Researcher: The target is an mRNA interferase from Lactobacillaceae.

Target sequence: MQLHQGDIITVNFKDTEGHEQRGQRPALVVSDDHYNRFTRTVKVVAITSHGTDFPLHVVLPAGLQTFGQVLTEQERSIDPQAREVEFIERCPQEVLDKVLDLVTASY

Starting binder: DPEAERRAVIRSLIARLRRHPGEPVDLMIAALEWFLKNGPLLNWDGEPPADPEESFRELHRIASRMIARLEQ

Predicted starting complex, target first:
């Protein structure tokens, strides 16, 4: 599966010491397409329903399949061949642009 | 005192950012002020991070890159 910047995906993380069943979590791909192809990895930021009032978190707009806040300060690198990844939807460009302004993952 | 040093760095970043008002700079300032009041951010799982300095490093990186772009 080829992932692109702006894809909202689910990722199954191995670390399940939290209270989540199966560990499937939504995430937003922030690395650009050249990086993704060259490295065969993607950089993502988590989407969580554990809301706080932290100002850098970007609340997803109504109307998406995905609900929650983008944790723009918490970037991770993921090998999509090594994990269960499922594409959900494209992030609206306005939201993606706001996230990218705050994230240091893409060039 | 490492805690005092980190807080002083955060305040310095805020002062530099205030020279460039507007989005997303105002949002970054609010986030740094939030961090000074509340301490470390929760991780992806909604739990405190294993490394208590992780939030400082992430915010410092973001703010520093923003300042670098604004001051060039």
């Amino acid at each position: 599966m080829q992932l692109h910047q702006g894809d909202i995906i689910t990722v199954n993380f191995k670390d399940t010491e939290g209270h989540e069943q199966r560990g499937q979590r939504p995430a937003l791909v922030v690395s650009d397409d050249h990086y993704n192809r060259f490295t065969r990895t993607v950089k993502v930021v988590a989407i969580t329903s554990h809301g706080t009032d932290f100002p850098l978190h970007v609340v997803l707009p109504a109307g998406l399949q995905t609900f929650g806040q983008v944790l723009t300060e918490q970037e991770r690198s993921i090998d999509p061949q090594a994990r269960e990844v499922e594409f959900i939807e494209r992030c609206p460009q306005e939201v993606l642009d706001k996230v990218l302004d705050l994230v240091t993952a893409s060039y | 005192d490492p805690e005092a040093e980190r807080r002083a760095v955060i305040r310095s970043l805020i002062a530099r950012l205030r020279r460039h008002p507007g989005e997303p700079v105002d949002l970054m300032i609010a986030a740094l002020e939030w961090f000074l009041k509340n301490g470390p951010l929760l991780n992806w799982d909604g739990e405190p991070p294993a490394d208590p300095e992780e939030s400082f490093r992430e915010l410092h990186r973001i703010a520093s890159r923003m300042i670098a772009r604004l001051e060039q």

Modeller: All structures and outcomes here are computed rather than measured, so real binding may differ.

Researcher: How does L13Q alter the way the binder recognises the target?

Modeller: Predicted recognition is essentially unchanged. Position 13, in the binder's first helix, makes no lasting target contact as leucine or glutamine. Elsewhere, binder D45 loses its salt bridge to target R25, at no apparent cost. The starting design remains the reference.

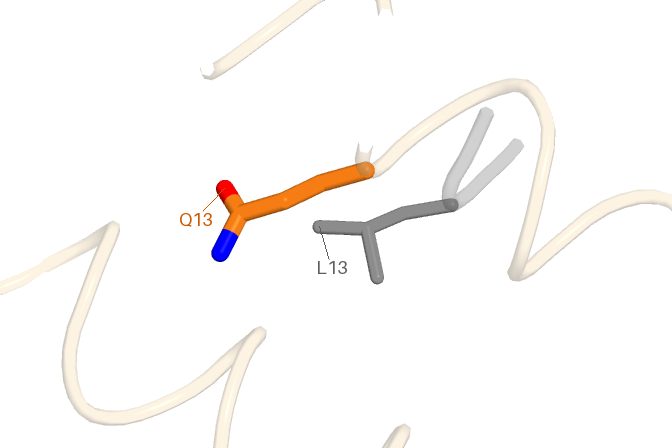
L13Q, with no target residue near enough to draw; close-ups show the old side chain in gray, the new in orange and target residues in blue. In every panel, a dashed line is a polar contact in that particular model; the text counts only contacts that most of the models share.

Researcher: Should W44E go into the affinity-maturation round?

Modeller: Yes, it is predicted to boost binding. In the binder's loop, tryptophan lies against target F13, R25, A46 and R76. Glutamate still touches F13 and R25, forms a salt bridge with R76 and makes a backbone hydrogen bond to T48. An acid probably suits this arginine-rich patch better than a large ring. Binder R69 also gains packing and a hydrogen bond with target Y107. W44E joins the reference.

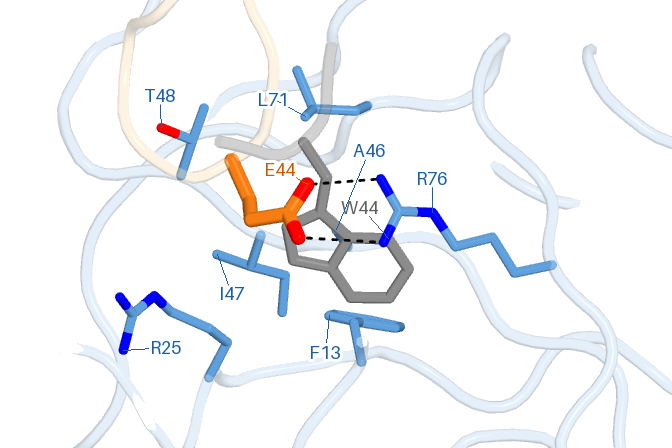
W44E among target F13, R25, A46, T48 and R76.

Researcher: True or false: with D45N+I62A, the binder no longer binds as well as the reference.

Modeller: True, predicted binding is far weaker. In the reference, the binder's loop residue D45 pairs with target R25, and I62, in its third helix, rests on target E73 and S106. The mutations remove a charge and shrink a hydrophobic side chain, but the model cannot place this binder reliably, so there are no new contacts to interpret. Either could be responsible, and neither is kept.

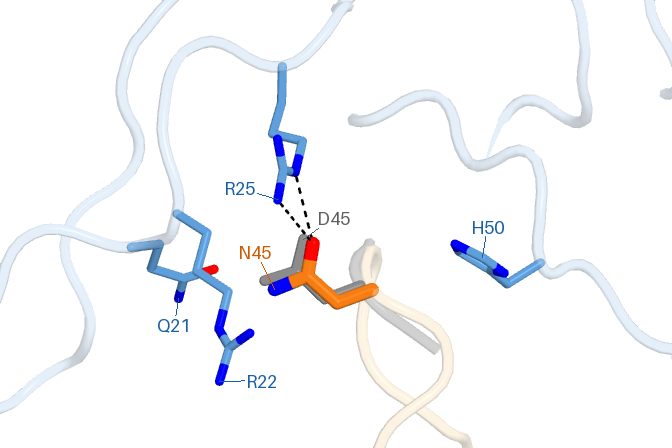
D45N near target Q21, R22, R25 and H50.

Researcher: What does D45N+E58I do to the strength of the complex?

Modeller: It is expected to strengthen it. N45 trades the salt bridge with target R25 for a hydrogen bond and touches R22. In the third helix, E58 lies against target Q74, whereas I58 lies against E73; removing an acid near that glutamate may relieve repulsion. Binder L42 picks up target T52, and binder R65 bonds to the Y107 backbone, while some packing by binder M28, E44 and R69 disappears.

Both mutations enter the reference, and the credit cannot be divided. Since N45 is tolerated here, suspicion for the previous trial shifts towards I62A.

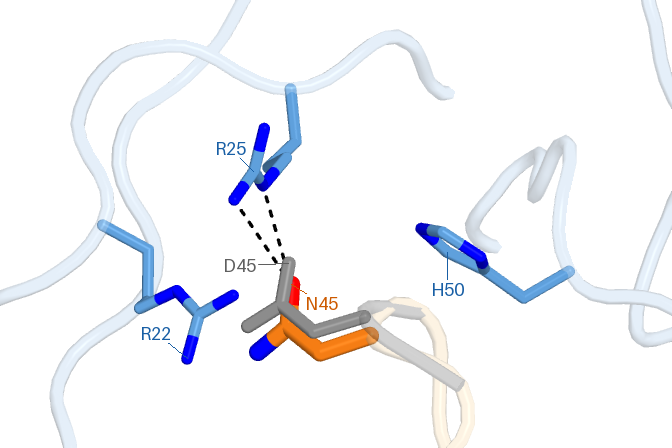
D45N beside target R22, R25 and H50.

Researcher: How does L41Y+M66Y affect recognition?

Modeller: It worsens greatly in the prediction. In the binder's loop, Y41 keeps leucine's contacts with target F54 and E73 and adds Q74. In the third helix, Y66 reaches target A105, where methionine has no persistent partner. However, binder W34 loses target T52, and binder R69 loses its hydrogen bond to Y107. The rings may push the binder out of place, though their effects cannot be separated. Both are dropped.

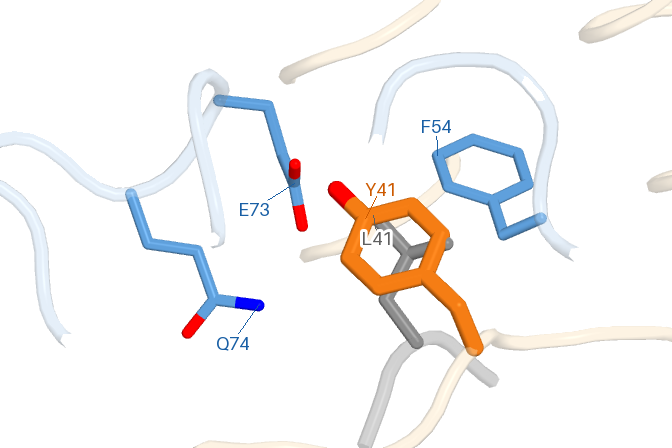
L41Y with target F54, E73 and Q74.

Researcher: Does L41W belong in the maturation round?

Modeller: No, it is predicted to undermine binding. Tryptophan retains target F54 and E73, adds H57 and hydrogen-bonds to E73. Yet the neighbouring binder L42 loses its backbone hydrogen bond to target Q74, binder W34 again loses T52, and contacts around target L56 rearrange. The bulky ring seems to gain its own contacts at its neighbours' expense. The reference keeps leucine.

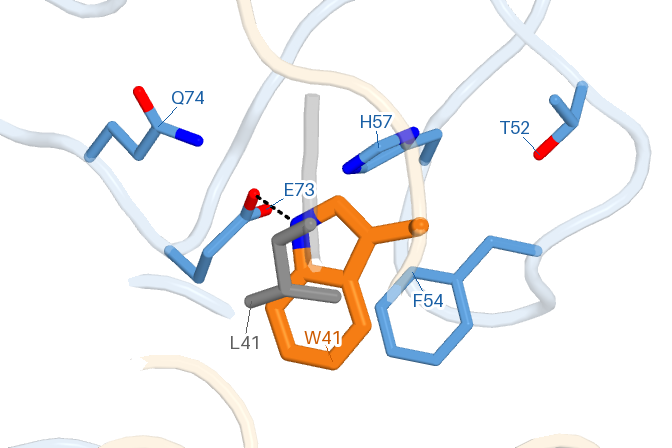
L41W with target T52, F54, H57, E73 and Q74.

Researcher: True or false: N43L leaves the binder holding the target less well.

Modeller: True, according to the model. The loop asparagine only grazes target T48, L71 and Q74, while leucine settles against H19. The hydrogen bonds from binder N45 to target R25 and from binder R65 to target Y107 both vanish. Asparagine may help shape the loop in a way leucine cannot, and it stays.

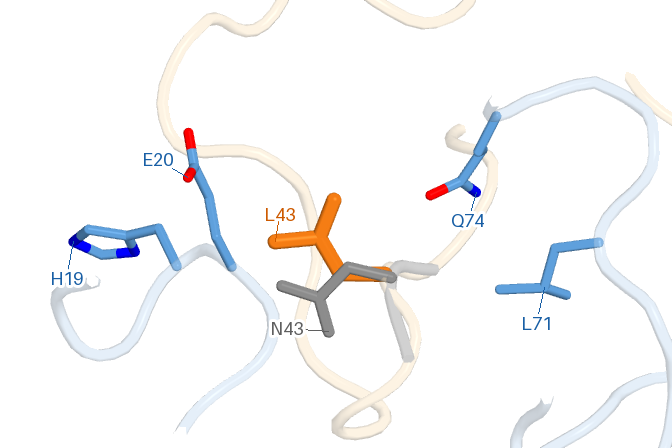
N43L near target H19, E20, L71 and Q74.

Researcher: What does A31V do to the strength of the complex?

Modeller: It weakens it severely in the prediction. A31, in the binder's second helix, nestles against target F54, P55 and L56. With valine, no dependable bound arrangement emerges. The likely reason is that this close fit has room for a methyl group but not a branched side chain, which also favors helices less. Alanine is retained.

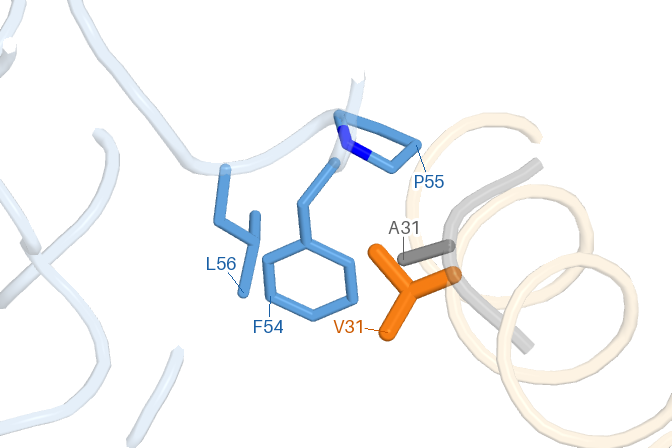
A31V against target F54, P55 and L56.

Researcher: How is recognition affected by G46I?

Modeller: Modelled recognition becomes much worse. The loop glycine just brushes target H50, while isoleucine contacts L71. Binder L41 loses both F54 and E73, and binder L42 moves from T52 to F54. New packing by binder I58 and R69 does not compensate. Glycine allows backbone angles that isoleucine resists, so the loop probably changes shape. The mutation is discarded.

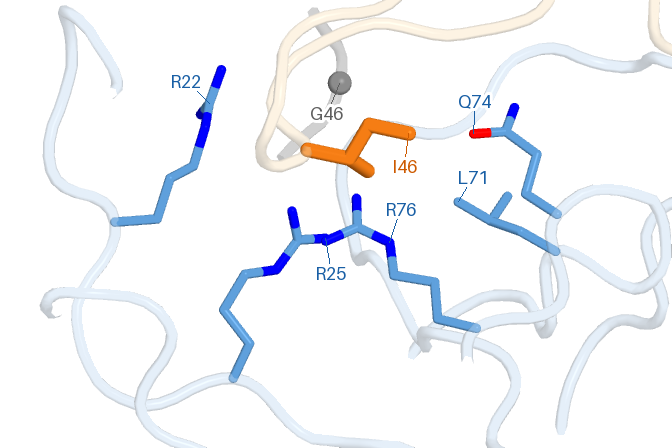
G46I, with the old binder overlaid on the new pose, near target R22, R25, L71, Q74 and R76.

Researcher: Should L41I go into the maturation round?

Modeller: Yes, computed binding improves. Isoleucine touches the same target residues as leucine, F54 and E73, so the contacts alone do not explain the gain. It is the same size but branches closer to the backbone, which might fit better or steady the loop without tryptophan's bulk. L41I becomes part of the reference.

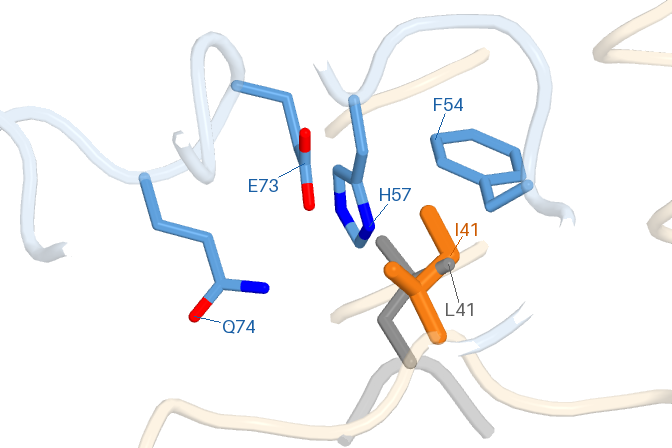
L41I beside target F54, H57, E73 and Q74.

Researcher: True or false: with L42P, the binder falls short of the reference.

Modeller: True, it is expected to bind less well. Both residues rest on target T52 and keep the backbone hydrogen bond to Q74, so the contacts show no obvious cause. Proline may restrict the loop or offer T52 less hydrophobic surface. Leucine stays.

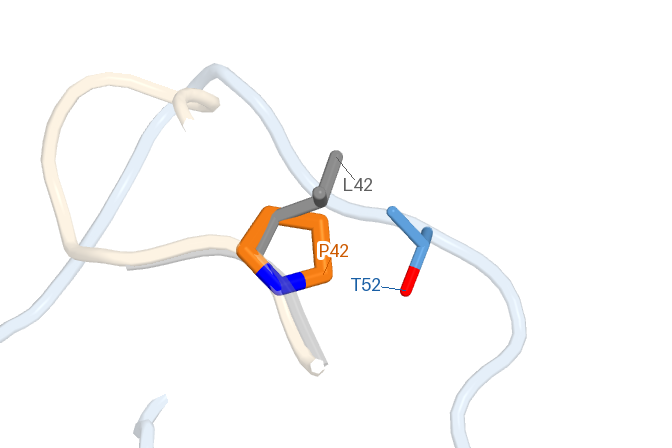
L42P next to target T52.

Researcher: What does S12R do to the strength of the complex?

Modeller: Nothing notable is predicted. Neither serine nor arginine at this first-helix position engages the target consistently, so the added charge finds no partner there. The reference stands.

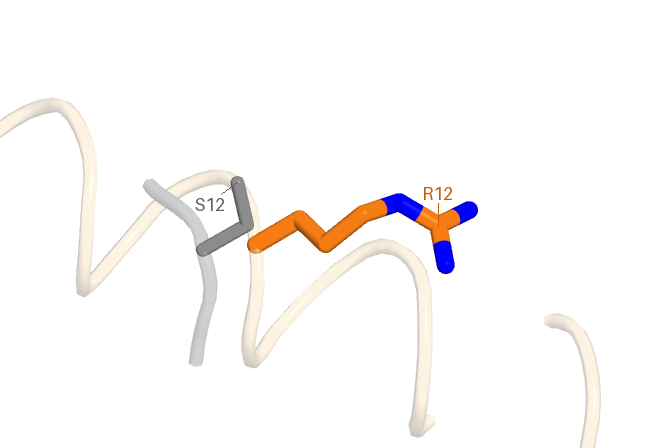
S12R, with no target residue close enough to show.

Researcher: How does E47R alter recognition?

Modeller: Predicted recognition stays about the same. Although position 47 belongs to the loop that meets the target, neither side chain holds a contact with it, which probably explains why reversing the charge matters so little. E47 remains.

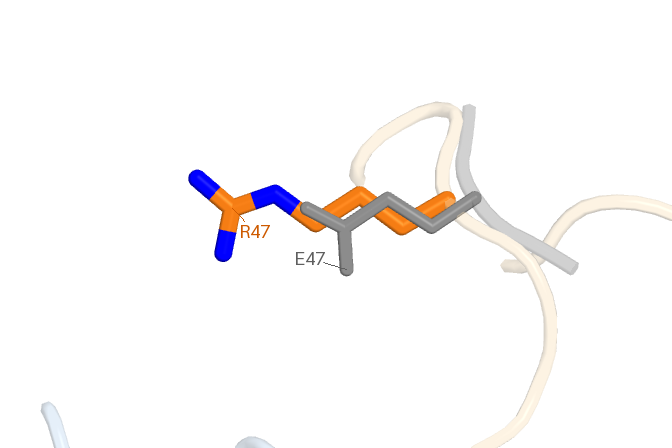
E47R, with no target residue within drawing range.

Researcher: Should D1M go into the maturation round?

Modeller: It is optional, as modelled binding seems unaffected. The binder's first residue has no regular target partner as either aspartate or methionine. The reference is left as it is.

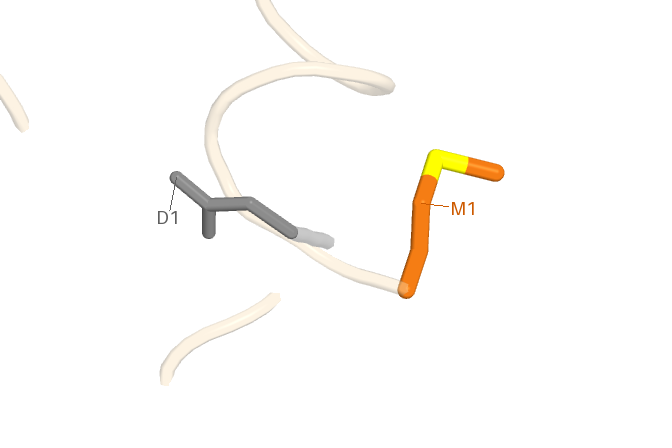
D1M, with the old binder overlaid on the new pose and no target residue near enough to draw.

Researcher: True or false: with I41M, the binder no longer matches the reference.

Modeller: True, predicted binding drops. Isoleucine touches both F54 and E73 on the target, whereas methionine keeps only F54, although binder R65 gains contact with target S106. A flexible, unbranched chain seems to fill this spot less well than a compact, branched one. I41 is kept.

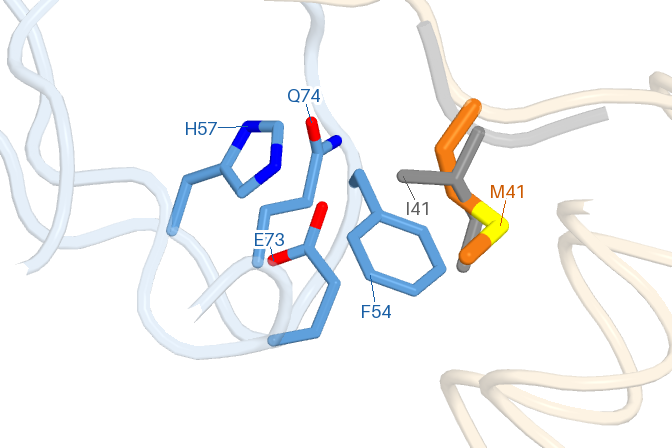
I41M with target F54, H57, E73 and Q74.

Researcher: What does L42Q do to the strength of the complex?

Modeller: The model expects it to weaken. Like proline, glutamine preserves the contact with target T52 and the backbone hydrogen bond to Q74, leaving the loss unexplained by contacts. Together, the variants suggest that leucine's shape and hydrophobic surface matter, and it stays in the reference.

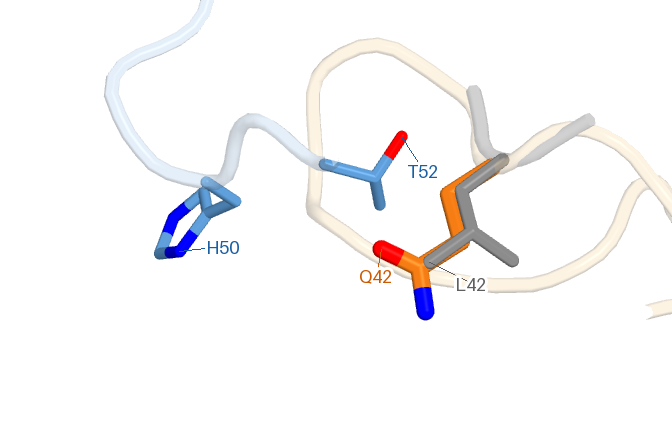
L42Q near target H50 and T52.

Researcher: How does P49N+I62A change recognition?

Modeller: It deteriorates sharply in the prediction. The binder's loop position 49 has no stable target contact before or after, and A62 still touches target S106, as isoleucine does. Losing proline could loosen the loop, and alanine could leave a gap. Both trials containing I62A fare far worse, which points to it, though it never appears alone. Neither mutation is kept.

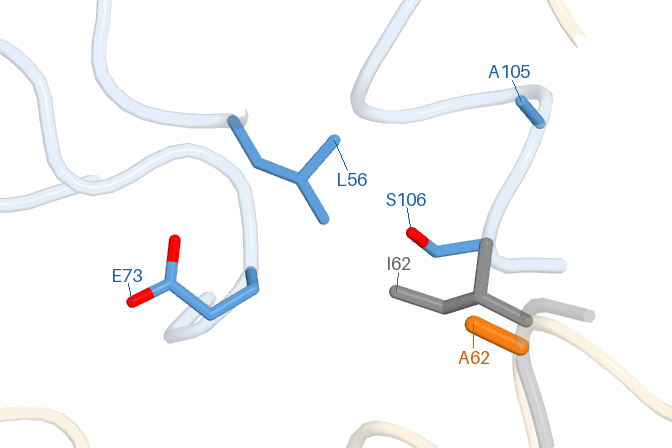
I62A near target L56, E73, A105 and S106.

Researcher: Which design is best overall?

Modeller: The one carrying L41I+W44E+D45N+E58I. It is predicted to bind far better than the starting design, with a confidently modelled interface.

Final binder: DPEAERRAVIRSLIARLRRHPGEPVDLMIAALEWFLKNGPILNENGEPPADPEESFRILHRIASRMIARLEQ

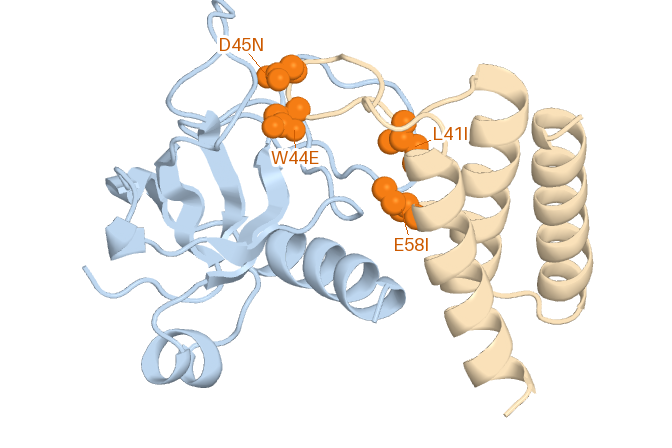
The final complex, with the target in pale blue, the binder in pale orange and side chains that differ from the start as orange spheres.

Researcher: What does this target want from a binder?

Modeller: The predictions favor close hydrophobic packing on target F54, P55 and L56. Binder L27, A30, A31, W34 and L59 supply it, with W34 also hydrogen-bonding to target D53. Small alanine is preferred over valine at 31.

In the binder's loop, they favor isoleucine at 41 against target F54 and E73, and leucine at 42 against T52, with its backbone bonded to Q74. The target's arginines suit polar partners: glutamate at 44 for R76 and, less certainly, asparagine at 45 for R25. N43 and G46 are worth preserving despite their light contact.

In the third helix, the best design sets I58 against target E73, I62 against S106 and R65 against Y107, though none is tested alone.

The predictions discourage aromatic rings or methionine at 41, proline or glutamine at 42, large hydrophobic residues at 43, 44 and 46, and probably alanine at 62. The mutations at binder positions 1, 12, 13 and 47 make little difference. Throughout, an added contact is a poor guide if it disturbs those already in place.